Client: Which surface of the target does this binder cover?

Consultant: It covers a patch of 5-formyltetrahydrofolate cyclo-ligase made largely of loops, where acidic side chains lie beside exposed hydrophobic ones. The design is a 90-residue minibinder that meets this patch mainly through its first two helices.

Client: This is the target sequence: MRDRKAIRSELRQRRRALSQDQQKQAAAGVLEQIKRRPEYQRSQKLAVYLANDGEISPENIVSHAWNEGKSCYLPVLDEHDKSKLHFQLYTPDTILLPNRFNIPEPVLDLSLCIPATDLDLVLMPLTGFDESGQRLGMGGGFYDRAFAFIKTVNKPVLIGLAHECQKVDSIPVEDWDVPMSGVITGEKAY

And this is the starting binder: MAKLLSRLLKKYMGQRLPFKQYLRVAELMLGNFKYYRDEMSKEEMVNYLKSLRKHVKKAVKRFKGKPEAEELKRLYEEVDRVLKEVEAMQ

Predicted structure:
Amino acid sequence: MRDRKAIRSELRQRRRALSQDQQKQAAAGVLEQIKRRPEYQRSQKLAVYLANDGEISPENIVSHAWNEGKSCYLPVLDEHDKSKLHFQLYTPDTILLPNRFNIPEPVLDLSLCIPATDLDLVLMPLTGFDESGQRLGMGGGFYDRAFAFIKTVNKPVLIGLAHECQKVDSIPVEDWDVPMSGVITGEKAY
Amino acid sequence: MAKLLSRLLKKYMGQRLPFKQYLRVAELMLGNFKYYRDEMSKEEMVNYLKSLRKHVKKAVKRFKGKPEAEELKRLYEEVDRVLKEVEAMQ
């Protein structure tokens, strides 16, 4: 029986092995899948992310959302309280600086942050998922902590984004996992 | 709040950035102060602004002789003006 850590390691390798063309096709496909969803169409304030380490990129979703007048937000970790996320308005003018791993991240602008309860839709990257709706996140629990309140407030809607190669037969359930409304790949909505 | 702002200041202003990025980041650090100052004590405000002023002063020296130094001097003067305002409070 594989634990969640071992499954994560395997699925990260699969994700990293995708070519640039496969990544581009997946990014285009995930936009086509999400455009049809009422939860996207109704949303005005979306949390998104900057793709890293082979993650499926929501970049086309972001561009499309901007063109429709929707507001996008990026999660930014609190530098004092590492358990807390800020959700900062993301625009073409957002200052991005490489962190110590040379990965772009936004410079925190507190005047542009909103509480998680104000979001309508959250697009979150997954390491893995199964067809029953179980998922593996990045392993830090940041989304689970930031959205624990959903168990009592039914908002925002959480949708995982992943590549098809990150699908597995079964993922062990954990009590801490915040439920998702679905998973979307470049090919299919689950 | 004062601890968050101080950590952000150290994190971002301690990096060796190209001029345009440095200026935008320094302006944002002043903006973060202005947005959250009501959650800070006078002592915390003064300490933060002195640290920001020190970083900007070093940057003025770093870009001495370049046209960019004039924008940094203006920012230094704005930070210094805000600091003096805070020091005069009460």

How should I read the comparisons?

Consultant: Each candidate is compared with the working design, meaning the best one so far. The structures and binding effects are all computed, and only experiments could confirm them.

Client: Binder Leu28, in helix 2, rests against the target's Val107 and Asp109. If I introduce L28E, what happens to binding?

Consultant: Predicted binding decreases sharply, so Leu28 stays. The candidate has no reliable bound arrangement from which to read contacts. A likely reason is that glutamate brings a negative charge beside Asp109 while depriving Val107 of a hydrophobic partner.

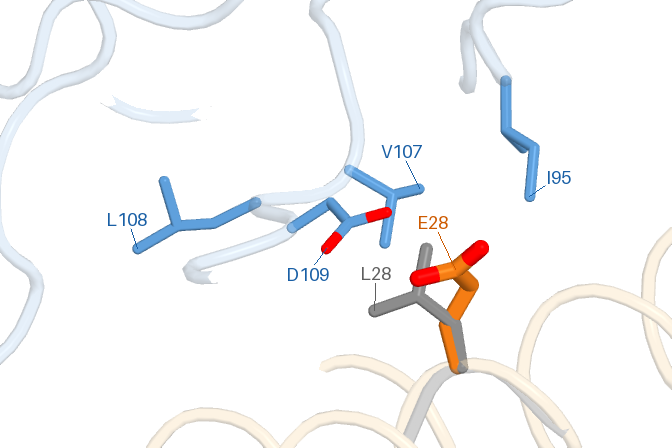
L28E overlaid on the working design near target Ile95, Val107, Leu108 and Asp109, with the old side chain gray, the new one orange and target residues blue. These views use one predicted model apiece and draw its polar contacts as dashes; the description keeps to bonds found in a majority of the models.

Client: Farther along helix 2, Tyr35 lies against the target's Leu110 and Ser111. Should I expect Y35E to leave binding intact, or change it?

Consultant: Expect a large change for the worse, so it is not kept. The binder can no longer be placed on the target with confidence. Glutamate removes the ring's packing surface, and its charge may be unwelcome so near the target's Asp109.

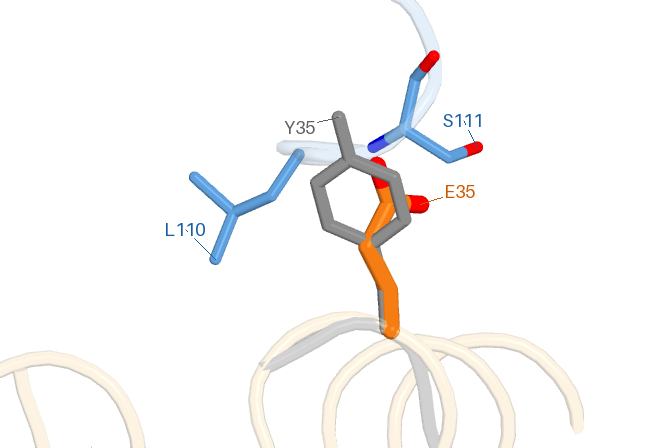
Y35E overlaid on the working design beside target Leu110 and Ser111.

Client: In binder helix 1, Arg7 touches the target's Glu79 and His80. Which direction does affinity move with R7L?

Consultant: Upward, in the prediction, and R7L enters the working design. Leucine touches the same target residues, while binder Leu8 loses contact with Glu79. The contacts don't really explain the gain. Arginine had no modelled salt bridge to Glu79, so perhaps this position mainly offers packing, which a less flexible side chain can supply.

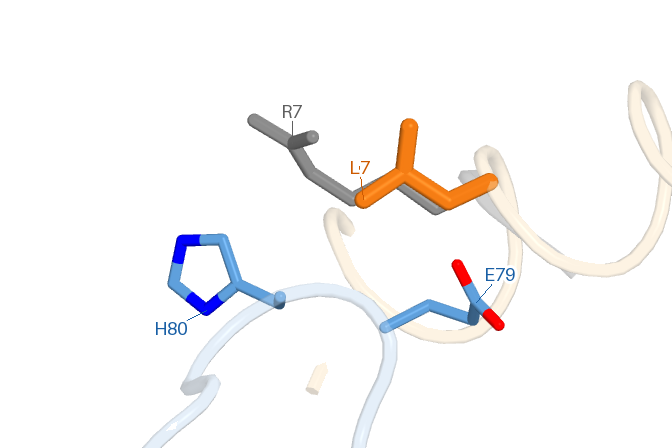
R7L beside target Glu79 and His80.

Client: Asn32, in binder helix 2, hydrogen-bonds to the backbone of target Leu108 and Leu110, and also nestles against Leu110. Verdict on N32L?

Consultant: Strongly detrimental to predicted binding, so Asn32 remains. No dependable complex emerges. Leucine is close to asparagine in size, but its side chain cannot form hydrogen bonds, so it would probably cover polar backbone groups without giving them a partner.

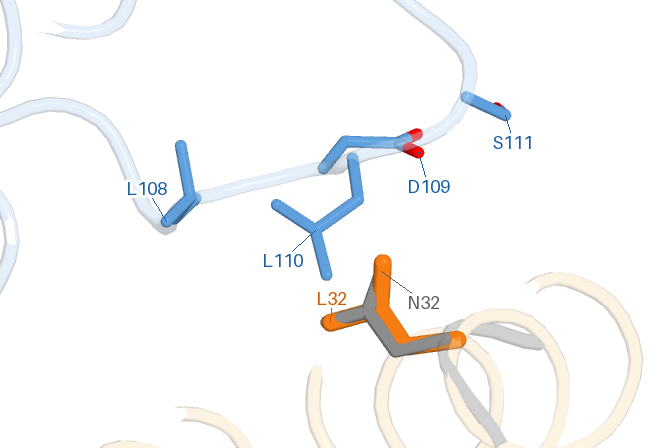
N32L overlaid on the working design near target Leu108, Asp109, Leu110 and Ser111.

Client: Back to binder Tyr35, with its ring on target Leu110 and Ser111. Can I order Y35R without worrying about losing binding?

Consultant: Yes, as far as the prediction goes: binding should improve, and Y35R is carried forward. Arg35 touches Ser111 but not Leu110. Elsewhere, binder Met1, Leu4 and Leu8 pick up target Leu110, His80 and Glu79, respectively. Meanwhile binder Leu28 loses target Val107, and Asn32 loses its hydrogen bonds to the target backbone.

That mixed exchange offers no clear explanation. A positive charge may suit this acidic neighborhood, which would also fit the glutamate result, though Arg35 makes no modelled salt bridge.

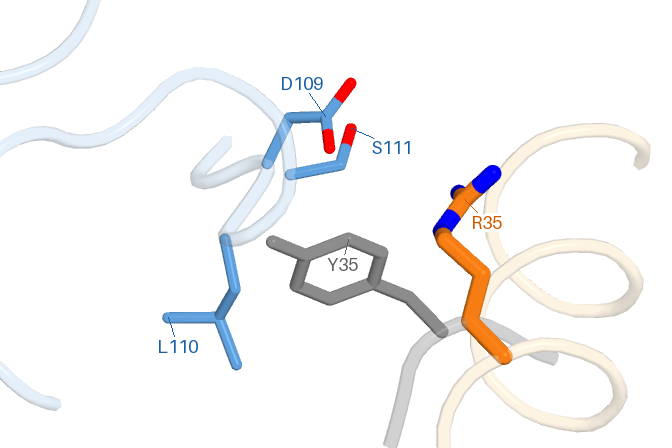
Y35R near target Asp109, Leu110 and Ser111.

Client: Tyr12, in binder helix 1, leans on target Val107 and hydrogen-bonds to the backbone of Leu108. Does Y12I reduce how well the binder holds on?

Consultant: Yes, the predicted hold is greatly reduced, and Tyr12 stays. How this candidate would sit on the target is uncertain. Isoleucine is shorter and has no hydroxyl, so it probably cannot reproduce tyrosine's combination of packing and hydrogen bonding.

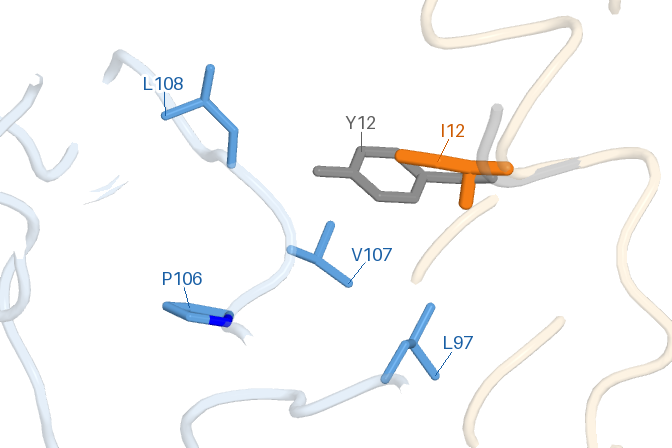
Y12I overlaid on the working design near target Leu97, Pro106, Val107 and Leu108.

Client: Binder Leu28 now touches only Asp109 on the target. Suppose I introduce L28I. What happens to binding?

Consultant: Computed binding increases, so L28I joins R7L and Y35R. Ile28 keeps Asp109 and recovers target Val107. Nearby in the binder, Val25 also reaches Val107, Asn32 regains its hydrogen bond to target Leu108, and Arg24 trades a hydrogen bond to the backbone of target Asp93 for a salt bridge with Asp109. Binder Leu4 loses touch with target His80 and Leu110.

Isoleucine is hydrophobic like leucine but branches closer to the backbone, a shape that may seat helix 2 better against this loop.

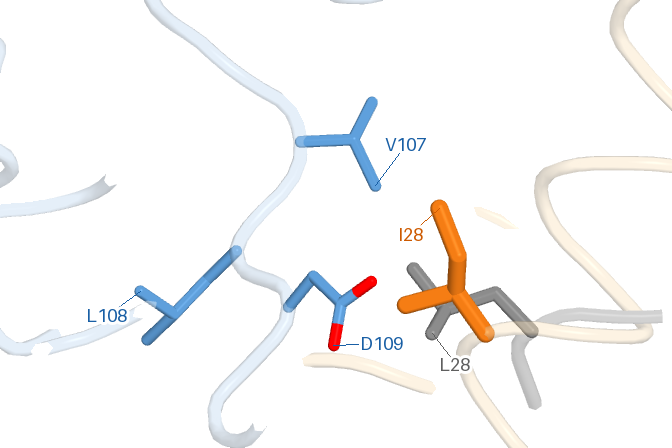
L28I beside target Val107, Leu108 and Asp109.

Client: So Val25, in helix 2, now meets target Val107. Would V25Y leave binding intact, or change it?

Consultant: Change it, much for the worse by the prediction, so valine is retained. Tyr25 reaches target Ile95 and Leu97 as well as Val107. Binder Leu17, in a loop, loses its contact with Leu97, while binder Leu4 regains target Leu110. The large ring may crowd a space that fits valine. Touching more of the target does not guarantee a better fit.

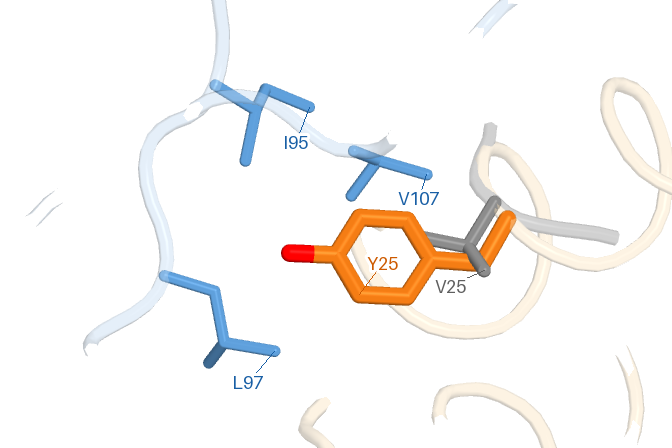
V25Y among target Ile95, Leu97 and Val107.

Client: Starting from that same valine against target Val107, which way does affinity move with V25I?

Consultant: Predicted affinity moves steeply downward, and Val25 stays. Isoleucine keeps Val107 and adds target Ile95, with no other contact changes, which leaves so large a drop unexplained. Together with the tyrosine result, it suggests that this position has little tolerance for extra bulk.

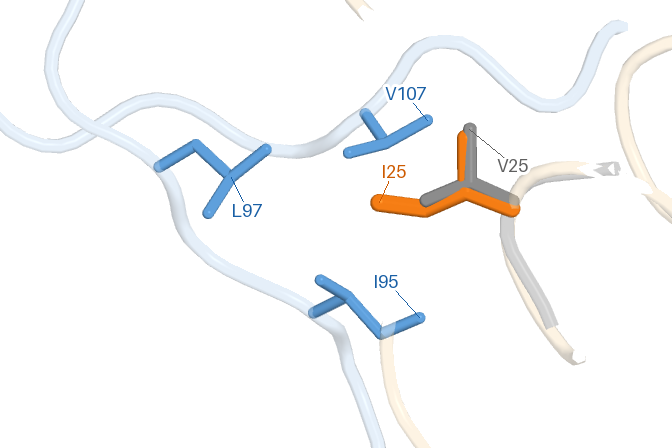
V25I among target Ile95, Leu97 and Val107.

Client: Arg24, in binder helix 2, lies along target Ile95 and forms the salt bridge with Asp109. Verdict on R24W?

Consultant: Highly detrimental in the prediction, so it is set aside. There is no trustworthy binding geometry for this candidate. Tryptophan cannot supply the salt bridge, and its rigid ring may not fit where a flexible arginine does. This replacement cannot separate the effects of charge and shape.

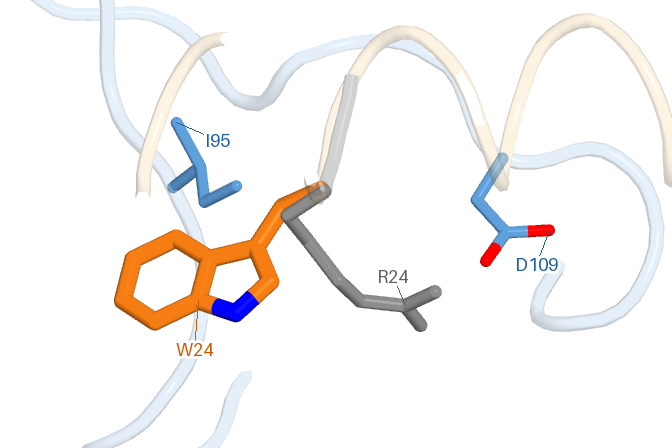
R24W overlaid on the working design near target Ile95 and Asp109.

Client: Binder Arg35 touches target Ser111. Can I order R35H without losing binding?

Consultant: Yes, binding is expected to hold about steady, though with no clear gain the working design keeps Arg35. Histidine also touches Ser111. Binder Leu4 gains target Leu110, and the salt bridge from binder Arg24 to target Asp109 disappears.

Histidine is mostly uncharged at neutral pH, so position 35 apparently does not require a full positive charge. The Arg24 salt bridge may not be essential either.

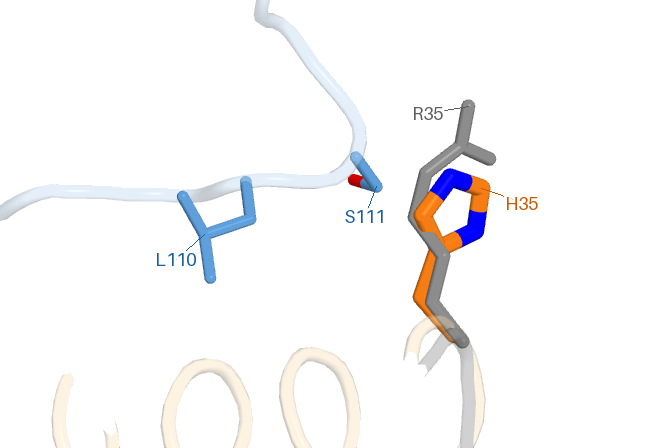
R35H beside target Leu110 and Ser111.

Client: Leu4, early in binder helix 1, sits against target Asp78 and Glu79. Does L4N weaken the binder's hold?

Consultant: No, the modelled hold is essentially unaffected, and Leu4 stays in the working design. Asn4 contacts Asp78 and hydrogen-bonds both to it and to the backbone of Glu79. Elsewhere, binder Arg24 loses its salt bridge and binder Tyr36 comes away from target Leu110. The new hydrogen bonds may merely offset those losses and the cost of pulling polar groups out of water.

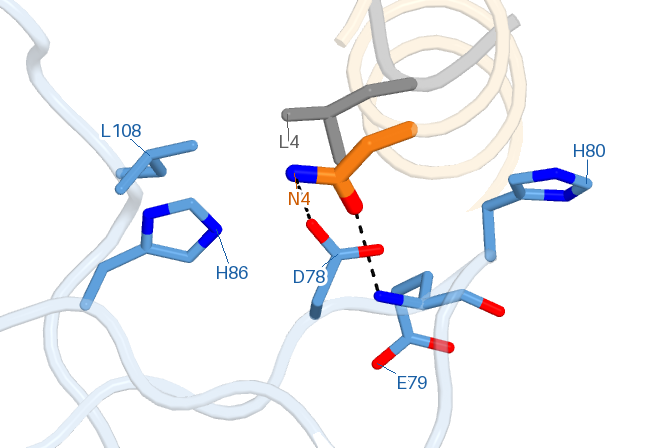
L4N near target Asp78, Glu79, His80, His86 and Leu108.

Client: In the working design, binder Asn32 touches target Leu110 and hydrogen-bonds to the backbone there and at Leu108. What happens to binding if I introduce N32I?

Consultant: Predicted binding falls a long way, so asparagine is kept. As with leucine here, no convincing bound structure results. Both hydrophobic replacements lack the side-chain amide, which supports the inference that this stretch of target backbone needs a polar partner.

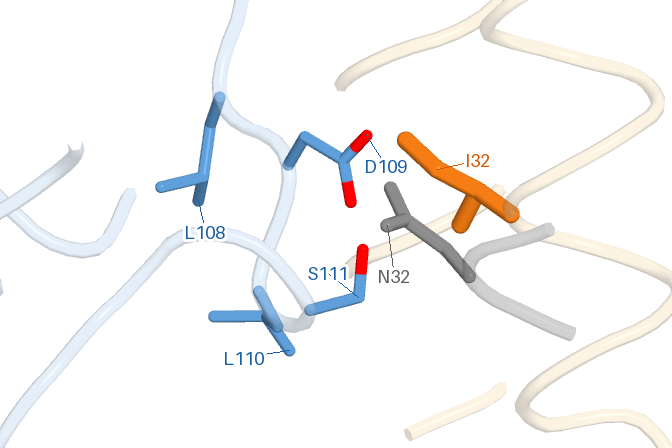
N32I near target Leu108, Asp109, Leu110 and Ser111.

Client: Binder Leu4 still rests on target Asp78 and Glu79. Should I expect L4Y to preserve binding, or change it?

Consultant: Expect it to become far worse, so Leu4 remains. Tyr4 keeps those contacts, extends to target His80 and Leu108, and hydrogen-bonds to target His86. However, binder Leu7 and Leu8 both lose Glu79. The ring may gain its own contacts by displacing the rest of helix 1, which would fit the tolerance for the smaller asparagine.

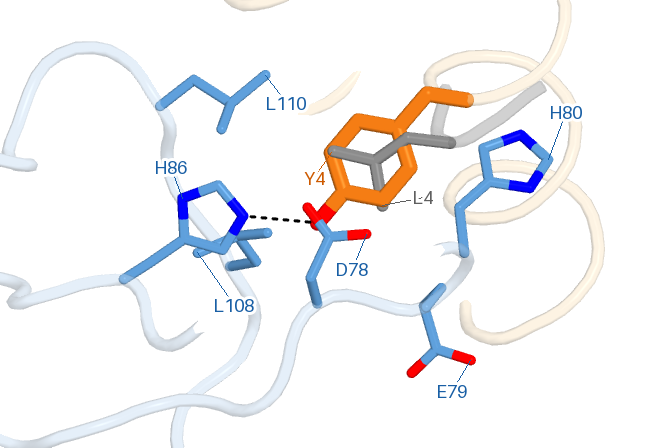
L4Y near target Asp78, Glu79, His80, His86, Leu108 and Leu110.

Client: Binder Tyr12 still has its contact with target Val107 and its hydrogen bond to the Leu108 backbone. Which direction does affinity move with Y12L?

Consultant: Downward, as computed, and tyrosine is retained. Leu12 only grazes target Leu97 and Val107, and the hydrogen bond is gone, although binder Leu4 gains contact with Leu108. As with isoleucine, hydrophobic character alone seems unable to stand in for tyrosine's reach and polar tip.

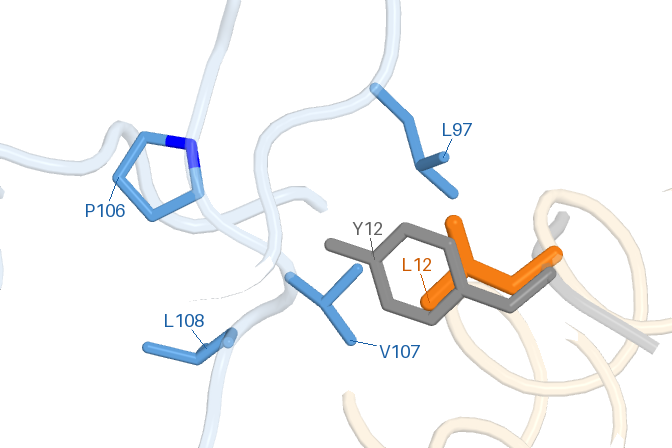
Y12L near target Leu97, Pro106, Val107 and Leu108.

Client: Which design comes out best overall?

Consultant: The one carrying R7L+Y35R+L28I. It is predicted to bind far better than the start, and its interface is modelled with confidence. Its sequence is: MAKLLSLLLKKYMGQRLPFKQYLRVAEIMLGNFKRYRDEMSKEEMVNYLKSLRKHVKKAVKRFKGKPEAEELKRLYEEVDRVLKEVEAMQ

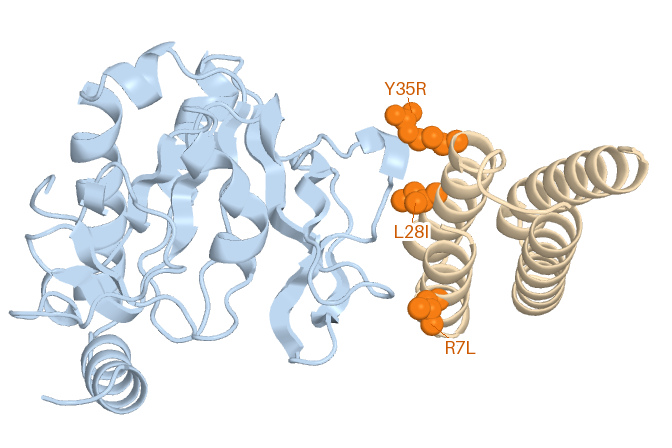
The whole final complex, with the target pale blue, the binder pale orange and the side chains of R7L+Y35R+L28I as orange spheres.

Client: What does this target want from a binder?

Consultant: The predictions favor a close fit to the target stretch from Val107 to Leu110. Binder Tyr12 and Asn32 supply hydrogen bonds to its backbone, while a small valine at 25 and an isoleucine at 28 cover Val107. Beside them, a flexible arginine at 24 spans target Ile95 and Asp109.

The edges allow more choice. Against the target loop from Asp78 to His80, the predictions prefer leucine to arginine at binder position 7 and accept leucine or asparagine at 4. By target Ser111, they favor arginine or histidine at 35.

They argue against glutamate at binder positions 28 and 35, purely aliphatic side chains at 12 and 32, and added bulk at 4, 24 and 25, even where a larger residue touches more of the target.